# Antibody Fv variants against a DUF3489 domain-containing protein

The binder covers a surface made of two helical stretches, the loop between them, and neighbouring strands with a charged turn. This surface belongs to a DUF3489 domain-containing protein from Sphingomonadales, and the binder is an antibody Fv. All structures and binding effects here are computed rather than measured, and may be mistaken.

Target sequence: MSRTTRKAAEQANTSPEPTTKIGTVTALLQRKIGATLAEMMDATGWQPHSTRAVLTGLRKKGHVLEKSKRDDATCYRIVELA

Starting Fv: VH: QVQLQESGPGLVAPSQSLSITCTVSGFSLTSSDFNWVRQPPGKGLEWLGMILSSNKIDYNSALKSRLSISKDNSKSQVFLKMNSLHTDDTARYYCARFSSVGLNYWGQGTTVTVSS VL: DIVLTQSPASLSASVGETVTITCRASGNIGGLLAWYQQKQGKSPQLLVYYAKKLADGVPSRFSGSGSGTQYSLKINSLQPDDFGSYYCQHAWKDWTFGGGTKLEIK

The two are predicted to dock like this:
């Protein structure tokens, strides 16, 4: 396993400390099943624009997000932590 | 209307393999995430693994070496195979579909008894 | 890996009573906890998600609470249809269920 791959796998194995709403969204995105925008909004009470802004912020911090589908909605998942 | 129905072998000898089929209606396999869960008689629920709409597969880490999950989109079927059976594998086996909030859709389950 | 410990393992109660079932996680799970109900001979059904939110169609006499490592399911004014088993569940890498709590009629 490469150094980068091993570090990402090790970080992905630990539960984040979601003491904030951003922490909650980050924990949802680290699940194998990931989260849709609606799921992140349901967990936080945020509006769509605020939730999308958090996704943008996670990418700017260096997190790598993957897109897929669940029930015809875009599903996001963190596949590599910054 | 979503329905999940498991079918399996009923009785299987130790050291053999079981194969269970989950037949799905009301949802496309390419847009849905499916989980396998088992329950030994009189005991609790144990997650076995999942197959995502993206075709990614993940397994219970303690059982991973003995499990195989797959699907056939054209038949609307999800499959579970477990090798090297022990009597402790006797259980009711469920397939379940994840909705946005949890496992909201479950089959009725199928009982597999592992006995000589 | 997260381990979920439920208590009590079994509980007897009468119709009309209020009961509380607990679930302790071995590490902080940040409210990402679900509760399932399983009536005798039936498949499980989702009751609560994100620790506190009721699934569609679940009566308001059910409520979830907790944060961090400690979580509870409260059932006010028990009805005959509420007897069965209850499981907490957390999804991270592995999906983990608690050991269950059997709620029996007294």
């Amino acid at each position: 396993m490469s150094r980068t791959t091993r570090k990402a796998a090790e970080q992905a194995n630990t539960s984040p400390e979601p003491t904030t709403k951003i922490g909650t969204v980050t924990a949802l995105l680290q699940r194998k099943i990931g989260a849709t925008l609606a799921e992140m909004m349901d967990a936080t009470g945020w509006q769509p624009h605020s939730t999308r802004a958090v996704l943008t912020g996670l990418r700017k911090k260096g997190h790598v997000l993957e897109k897929s589908k669940r029930d015809d909605a875009t599903c996001y998942r963190i596949v590599e932590l910054a | 209307q979503v329905q999940l129905q498991e079918s399996g072998p009923g009785l299987v000898a130790p050291s053999q393999s079981l194969s269970i089929t989950c037949t799905v209606s009301g949802f496309s396999l390419t847009s849905s995430d499916f989980n396998w869960v088992r329950q030994p008689p009189g005991k609790g629920l144990e997650w076995l693994g999942m197959i995502l709409s993206s075709n990614k597969i993940d397994y219970n880490s303690a059982l991973k070496s003995r499990l195989s999950i797959s699907k056939d989109n054209s038949k609307s079927q999800v499959f579970l195979k477990m090798n090297s059976l022990h009597t402790d594998d006797t259980a009711r086996y469920y397939c379940a579909r994840f909705s946005s909030v949890g496992l909201n859709y479950w089959g009725q389950g199928t009982t597999v008894t592992v006995s000589s | 890996d997260i381990v979920l410990t439920q208590s009590p393992a079994s509980l007897s109660a009468s119709v009309g009573e209020t009961v509380t079932i607990t679930c302790r996680a071995s590490g902080n799970i940040g409210g990402l906890l679900a509760w399932y109900q399983q009536k005798q001979g039936k498949s499980p059904q989702l009751l609560v998600y994100y620790a506190k939110k009721l699934a569609d169609g679940v009566p308001s006499r059910f409520s979830g609470s907790g944060s961090g490592t400690q979580y509870s399911l409260k059932i006010n004014s028990l009805q005959p249809d509420d007897f069965g088993s209850y499981y907490c569940q957390h999804a991270w890498k592995d999906w983990t269920f608690g050991g269950g709590t059997k709620l029996e009629i007294k």

Numbering runs sequentially along each chain and follows no antibody scheme. Binder residues are marked heavy or light. Each variant is made from, and compared with, the current lead, which at first is the starting Fv.

Variant 1. Light Tyr50Gly removes a CDR-L2 ring that rests on target Leu28, Asp42 and Ala43. The replacement is expected to weaken the complex. Glycine keeps no steady contact, although light Leu32 picks up target Arg31. The ring probably supplies packing across the two helical stretches that bare backbone cannot.

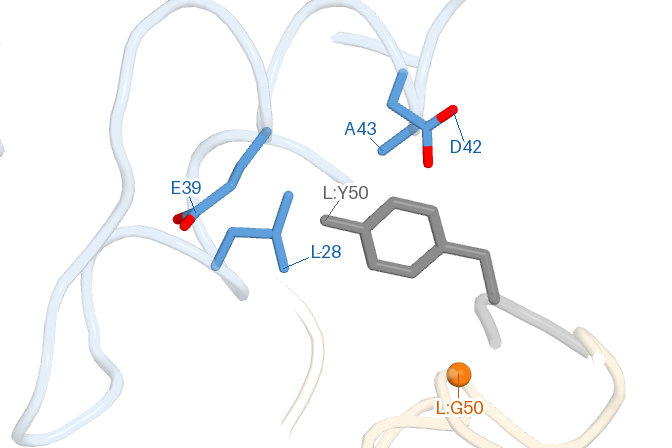
Light Tyr50Gly beside target Leu28, Glu39, Asp42 and Ala43, with the old side chain gray, the new one orange and target residues blue. These views use one predicted model apiece and draw its polar contacts as dashes; some don't hold up in repeat predictions, and the text doesn't count them.

Variant 2. Light Tyr50Thr puts a short, branched side chain in place of the same ring, over target Leu28, Asp42 and Ala43. The predicted grip is far looser than before. No reliable bound arrangement emerges. Threonine presumably cannot span this patch either, but why it fares worse than glycine is unexplained.

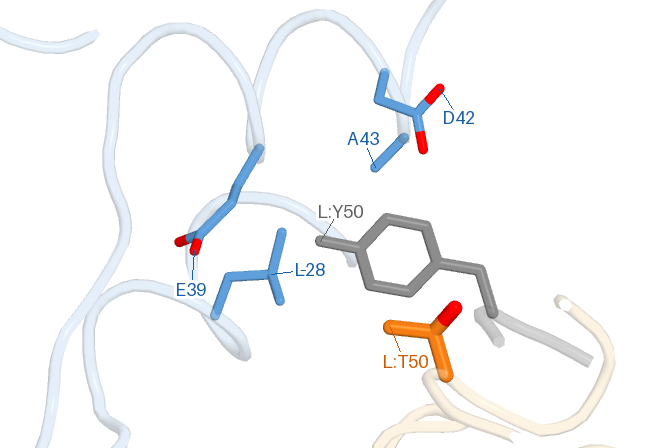
Light Tyr50Thr with target Leu28, Glu39, Asp42 and Ala43.

Variant 3. Heavy Met50Tyr, light Lys53Arg and light Trp92Gln come together. The methionine touches target Lys32, the lysine bonds to target Asp42, and the tryptophan lies across target Ser15, Pro16, Ala27, Gln30 and Arg31. With these replacements, predicted binding drops sharply. The Fv cannot be placed with confidence, so neither the new contacts nor the responsible replacement can be identified.

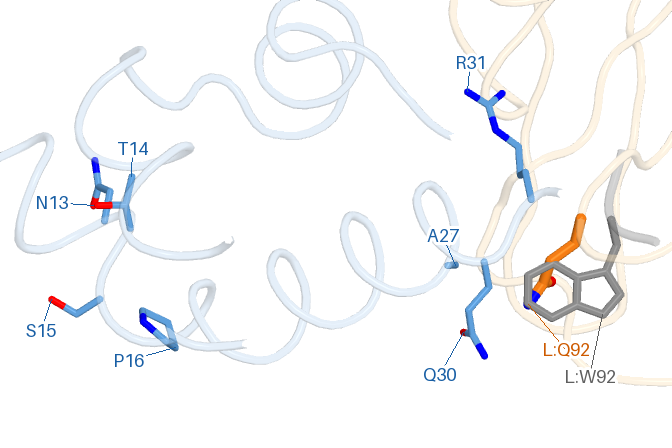
Light Trp92Gln with target Ser15, Pro16, Ala27, Gln30 and Arg31.

Variant 4. Heavy Ser31Leu, Ser53Ala and Ser100Asn replace serines that respectively hydrogen-bond to the backbone of target Asp71, hydrogen-bond to the backbone of target Lys69, and touch target Glu39. Modelled binding is weaker than the current lead's. Heavy Leu31 and Asn100 keep their predecessors' contacts, but heavy Ala53 only grazes Lys69, and light Trp92 leaves target Pro16. The lost hydrogen bond to Lys69 is a plausible cause, though it is not tested alone.

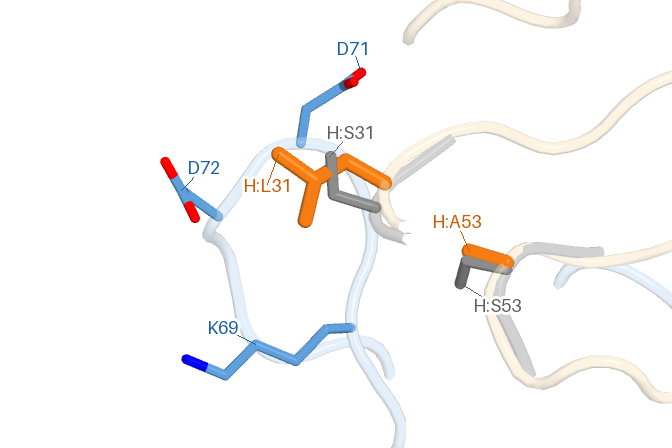
Heavy Ser31Leu and Ser53Ala with target Lys69, Asp71 and Asp72.

Variant 5. Heavy Phe98Ile changes a CDR-H3 ring that sits against target Ile33 and Arg70. This is expected to weaken the complex. Isoleucine still meets Ile33 but loses Arg70. A flat aromatic face can lie along an arginine side chain, so shape and reach probably matter here as well as hydrophobicity.

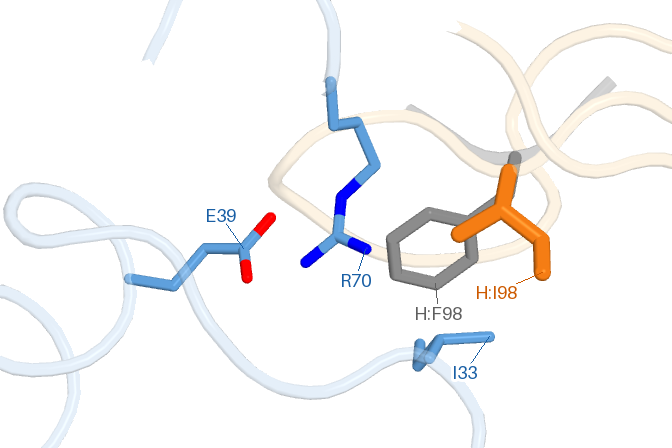
Heavy Phe98Ile with target Ile33, Glu39 and Arg70.

Variant 6. Heavy Asp58Leu joins light Trp92Gly and Trp95Phe. The aspartate brushes target Lys32, light Trp92 covers the patch around target Ala27, Gln30 and Arg31, and light Trp95 touches target Ile33. The variant's computed grip is looser. Heavy Leu58 settles against Lys32, light Gly92 only grazes Arg31, and light Phe95 has no steady partner. The Fv shifts, gaining light-chain contacts with target Thr24, Gln30 and Arg31 while the heavy chain loses its backbone bond to Asp71, its salt bridge to Arg70 and its methionine contact with Lys32. That exchange seems unfavorable.

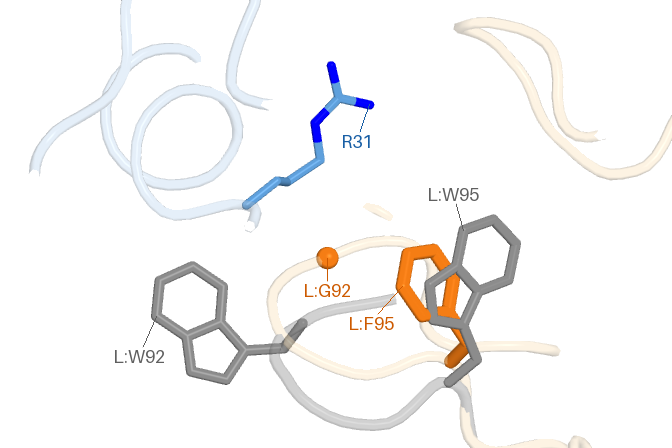
Light Trp92Gly and Trp95Phe near target Arg31, with the old binder laid onto the new pose.

Variant 7. Heavy Met50Leu, light Leu32Gly and light Tyr49Leu alter residues that respectively touch target Lys32, cover target Ala27 and Leu28, and hydrogen-bond to target Asp42. Together they send predicted binding far down. No dependable model of the complex results. Losing packing and a hydrogen-bond donor on the helices at once may be too much, but the effects cannot be separated.

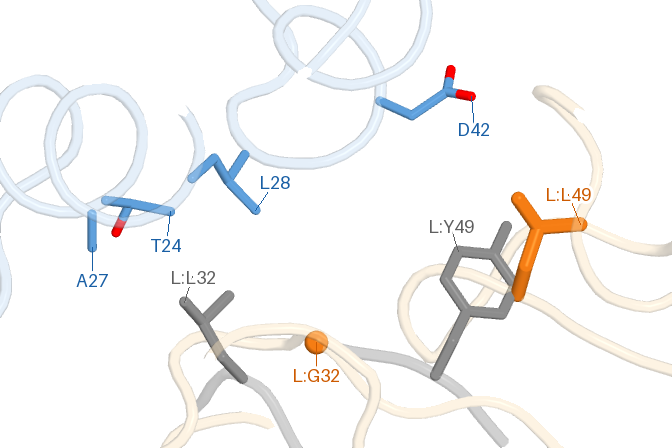
Light Leu32Gly and Tyr49Leu with target Thr24, Ala27, Leu28 and Asp42.

Variant 8. Heavy Val101Phe enlarges a CDR-H3 residue that only skims target Asp42. Its binding is predicted to fall below the current lead's. The ring makes no better contact with Asp42. Heavy Leu52 gains target Ile33, while light Trp92 loses target Pro16 and Gln30. The added bulk may disturb the fit elsewhere without finding a surface of its own.

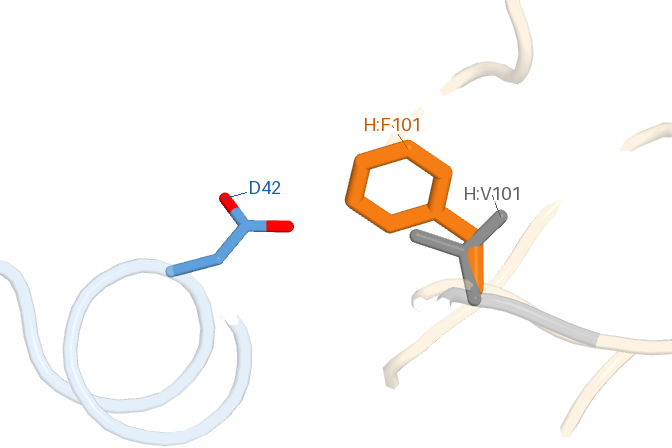
Heavy Val101Phe with target Asp42.

Variant 9. Light Gly30Tyr adds a ring in CDR-L1, where glycine scarcely reaches target Pro18 and Thr24. The replacement is expected to strengthen the complex. Tyrosine lies against target Thr19 and Ala27, and light Leu32 gains target Arg31, though light Trp92 leaves Pro16. The side chain probably fills unused space beside the helix. This variant becomes the current lead.

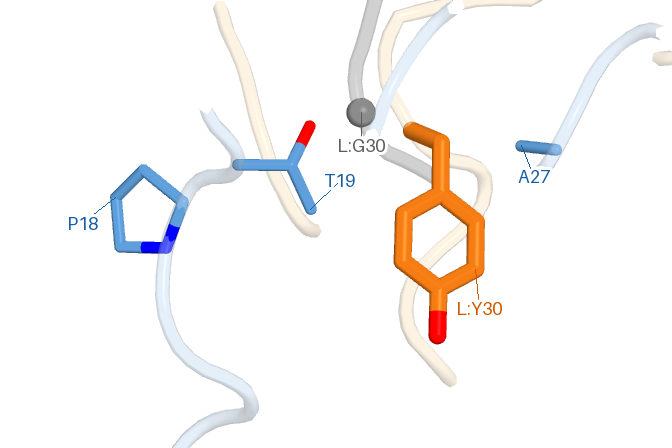
Light Gly30Tyr with target Pro18, Thr19 and Ala27.

Variant 10. Heavy Ser54Asn comes with light Tyr30Ala and Tyr49His. The serine grazes target Ser68, light Tyr30 touches target Thr19 and Ala27, and light Tyr49 hydrogen-bonds to target Asp42. The modelled grip is much looser. Heavy Asn54 meets Ser68 and light Ala30 meets target Pro18, but light His49 hardly reaches Asp42, and light Tyr50 and Lys53 also stop packing against it. Loosening around Asp42 and the smaller side chain at light 30 could both contribute.

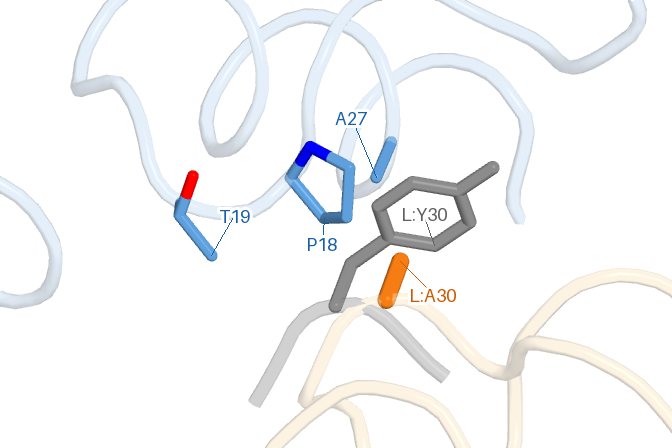
Light Tyr30Ala with target Pro18, Thr19 and Ala27.

Variant 11. Light Tyr30Thr, made alone, shortens the residue lying on target Thr19 and Ala27. Predicted binding stays about where it is. Threonine sits against target Thr24, with a backbone hydrogen bond to it. Light Tyr50 trades target Leu28 for a bond to the backbone of target Glu39, and light Leu32 loses target Arg31. The new contacts apparently offset the old, so a ring is not essential. The current lead keeps tyrosine.

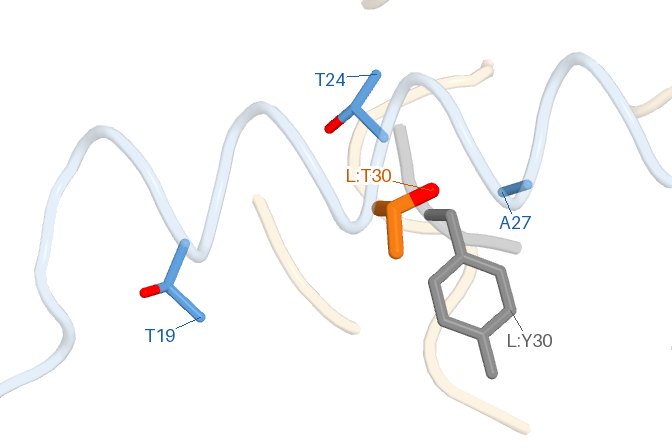
Light Tyr30Thr with target Thr19, Thr24 and Ala27.

Variant 12. Heavy Lys56Pro removes a positive charge in CDR-H2 that lies near the likewise positive target Arg77. Binding is computed to be weaker than the current lead's. Proline makes no lasting contact. Any relief from repulsion may be outweighed by its constraint on the backbone, though the contacts do not show this.

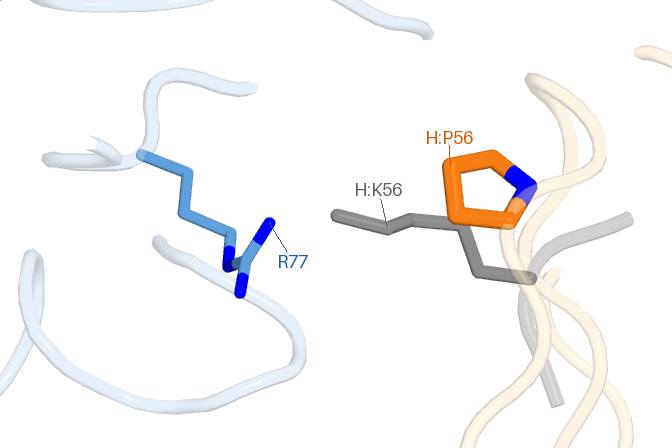
Heavy Lys56Pro with target Arg77.

Variant 13. Heavy Met50Thr shortens a side chain that, in the current lead, touches target Lys32 and Ile33. A weaker complex is expected. Threonine holds neither residue, suggesting that methionine's long, flexible, nonpolar chain is what reaches this loop.

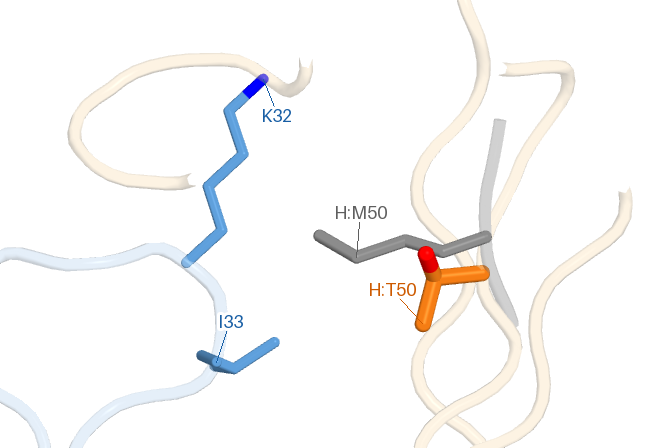
Heavy Met50Thr with target Lys32 and Ile33.

Variant 14. Heavy Asp33Val replaces a CDR-H1 carboxylate that forms a salt bridge with target Arg70. The predicted grip is tighter than before. Valine nestles against target Ile33 and Arg70, and heavy Ser32 gains a hydrogen bond to target Asp71. Burying a charge beside isoleucine may cost more than the salt bridge repays, whereas valine suits both isoleucine and arginine's hydrocarbon stem. This variant becomes the current lead.

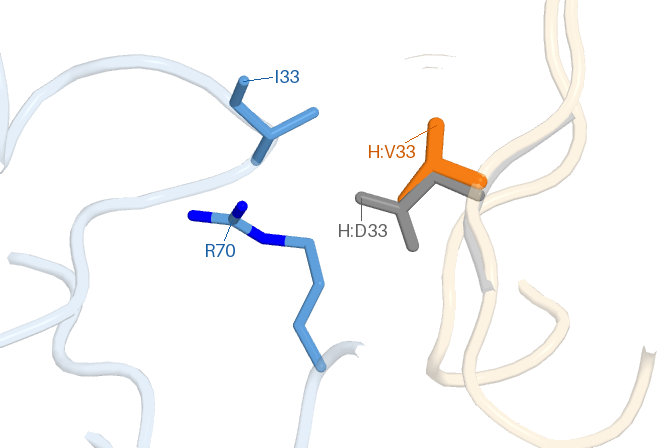
Heavy Asp33Val with target Ile33 and Arg70.

Variant 15. Heavy Ser31Lys changes a residue that touches target Arg70 and hydrogen-bonds to the backbone of target Asp71. Modelled binding stays roughly level. Lysine keeps the backbone-to-backbone bond and adds a salt bridge to target Asp72, but gives up serine's other contacts. Light Tyr30 gains a bond to target Thr24, and light Leu32 loses target Arg31. The gains and losses seem to cancel, and serine is kept.

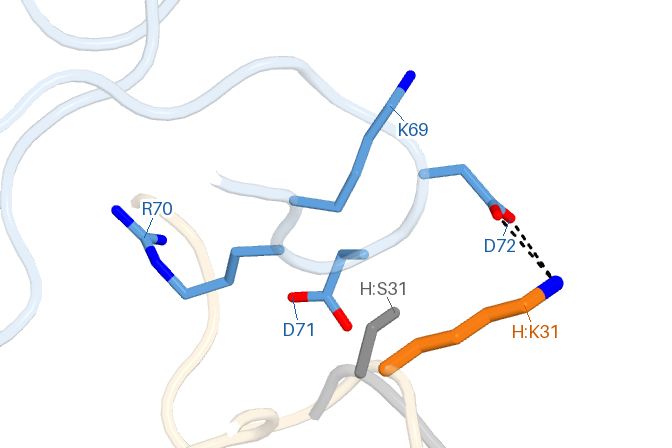
Heavy Ser31Lys with target Lys69, Arg70, Asp71 and Asp72.

Variant 16. Heavy Ser53Tyr, heavy Ser99His and light Leu32Tyr all introduce rings. The serines respectively bond to the backbone of target Lys69 and brush target Asp71, while the leucine covers target Ala27, Leu28 and Arg31. Predicted binding is weaker than the current lead's. Heavy Tyr53 spreads over target Ile33, Ser68, Arg70 and Cys75, heavy His99 meets Asp71, and light Tyr32 bonds to the backbone of target Thr24. However, the Lys69 bond disappears, as does packing by heavy Met50 on Ile33, heavy Ser100 on Glu39 and light Tyr50 on Asp42. The added bulk may displace better-fitting contacts.

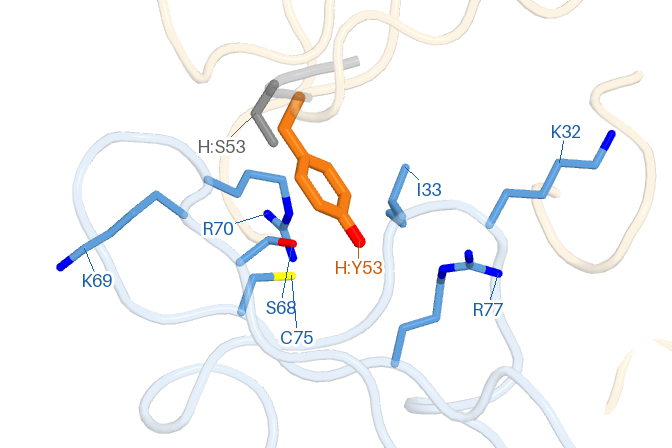
Heavy Ser53Tyr with target Ile33, Ser68, Lys69, Arg70 and Cys75.

Variant 17. Heavy Lys56Glu is combined with light Trp92Gly and Trp95Phe. In the current lead the lysine has no steady partner, light Trp92 touches and hydrogen-bonds to target Ala27, and light Trp95 touches target Ile33. The combination is expected to strengthen the complex. Heavy Glu56 forms a salt bridge with target Arg77, while light Gly92 and Phe95 only skim Arg31 and Ile33. Light Tyr30 gains target Gly23 and Thr24, though heavy Asp58 loses a salt bridge to Lys32 and light Leu32 leaves Arg31. Charge matching is an appealing explanation, but it is not isolated: variant 6 has the same light-chain pair with a different partner and background. All three replacements enter the current lead.

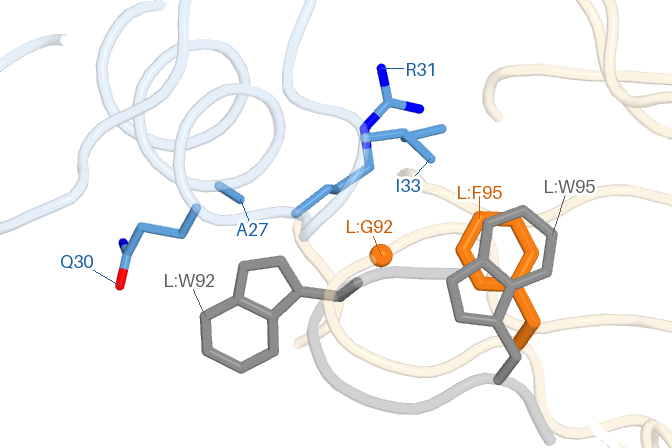
Light Trp92Gly and Trp95Phe with target Ala27, Gln30, Arg31 and Ile33.

Variant 18. Heavy Ser31His, heavy Glu56Tyr and light Tyr50Phe change, in order, the backbone partner of target Asp71, the salt-bridge partner of target Arg77, and the ring on target Leu28, Asp42 and Ala43. The computed grip is looser. Heavy His31 keeps the backbone bond and adds target Lys69, and light Phe50 keeps its patch and adds target Glu39. Heavy Tyr56 moves to target Lys32, which also regains its salt bridge with heavy Asp58. Losing Arg77 is the likeliest cost, although the other replacements may share the blame.

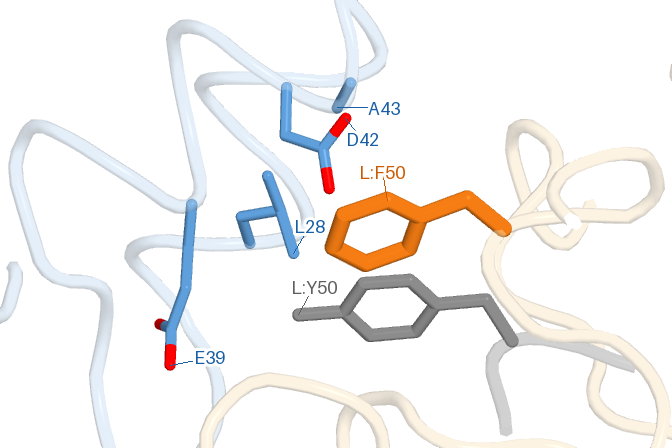
Light Tyr50Phe with target Leu28, Glu39, Asp42 and Ala43.

The best design overall is variant 17, carrying heavy Asp33Val and Lys56Glu with light Gly30Tyr, Trp92Gly and Trp95Phe. Its interface is modelled with confidence, and it is predicted to bind far better than the starting Fv.

Final Fv: VH: QVQLQESGPGLVAPSQSLSITCTVSGFSLTSSVFNWVRQPPGKGLEWLGMILSSNEIDYNSALKSRLSISKDNSKSQVFLKMNSLHTDDTARYYCARFSSVGLNYWGQGTTVTVSS VL: DIVLTQSPASLSASVGETVTITCRASGNIYGLLAWYQQKQGKSPQLLVYYAKKLADGVPSRFSGSGSGTQYSLKINSLQPDDFGSYYCQHAGKDFTFGGGTKLEIK

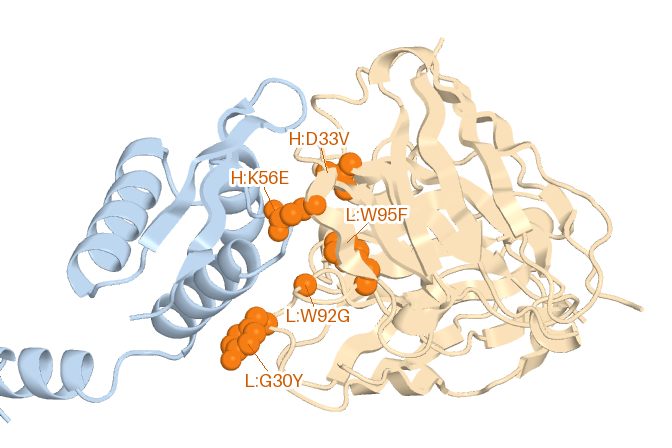
The final complex, with the target pale blue, the binder pale orange and side chains that differ from the start as orange spheres.

On the target's helices, the predictions favor an aromatic ring at light 50 over Leu28, Asp42 and Ala43, and tyrosine or threonine rather than glycine at light 30. The best design also keeps light Leu32 on target Ala27 and Leu28, with light Tyr49 and Lys53 bonding to target Asp42, though these are never changed singly.

Around target Ile33 and Arg70, they favor nonpolar packing: valine at heavy 33, methionine at heavy 50 and phenylalanine at heavy 98. Polar contacts complete the interface. Target Asp71 takes a salt bridge from heavy Arg97 and a backbone bond from heavy 31, which tolerates serine or lysine. Target Arg77 appears to suit glutamate at heavy 56, on the evidence of combined replacements.

The predictions argue against small residues at light 50, threonine at heavy 50, isoleucine at heavy 98, proline at heavy 56 and phenylalanine at heavy 101. Extra bulk or a new salt bridge does not by itself improve predicted binding, and each has to be weighed against the contacts it displaces.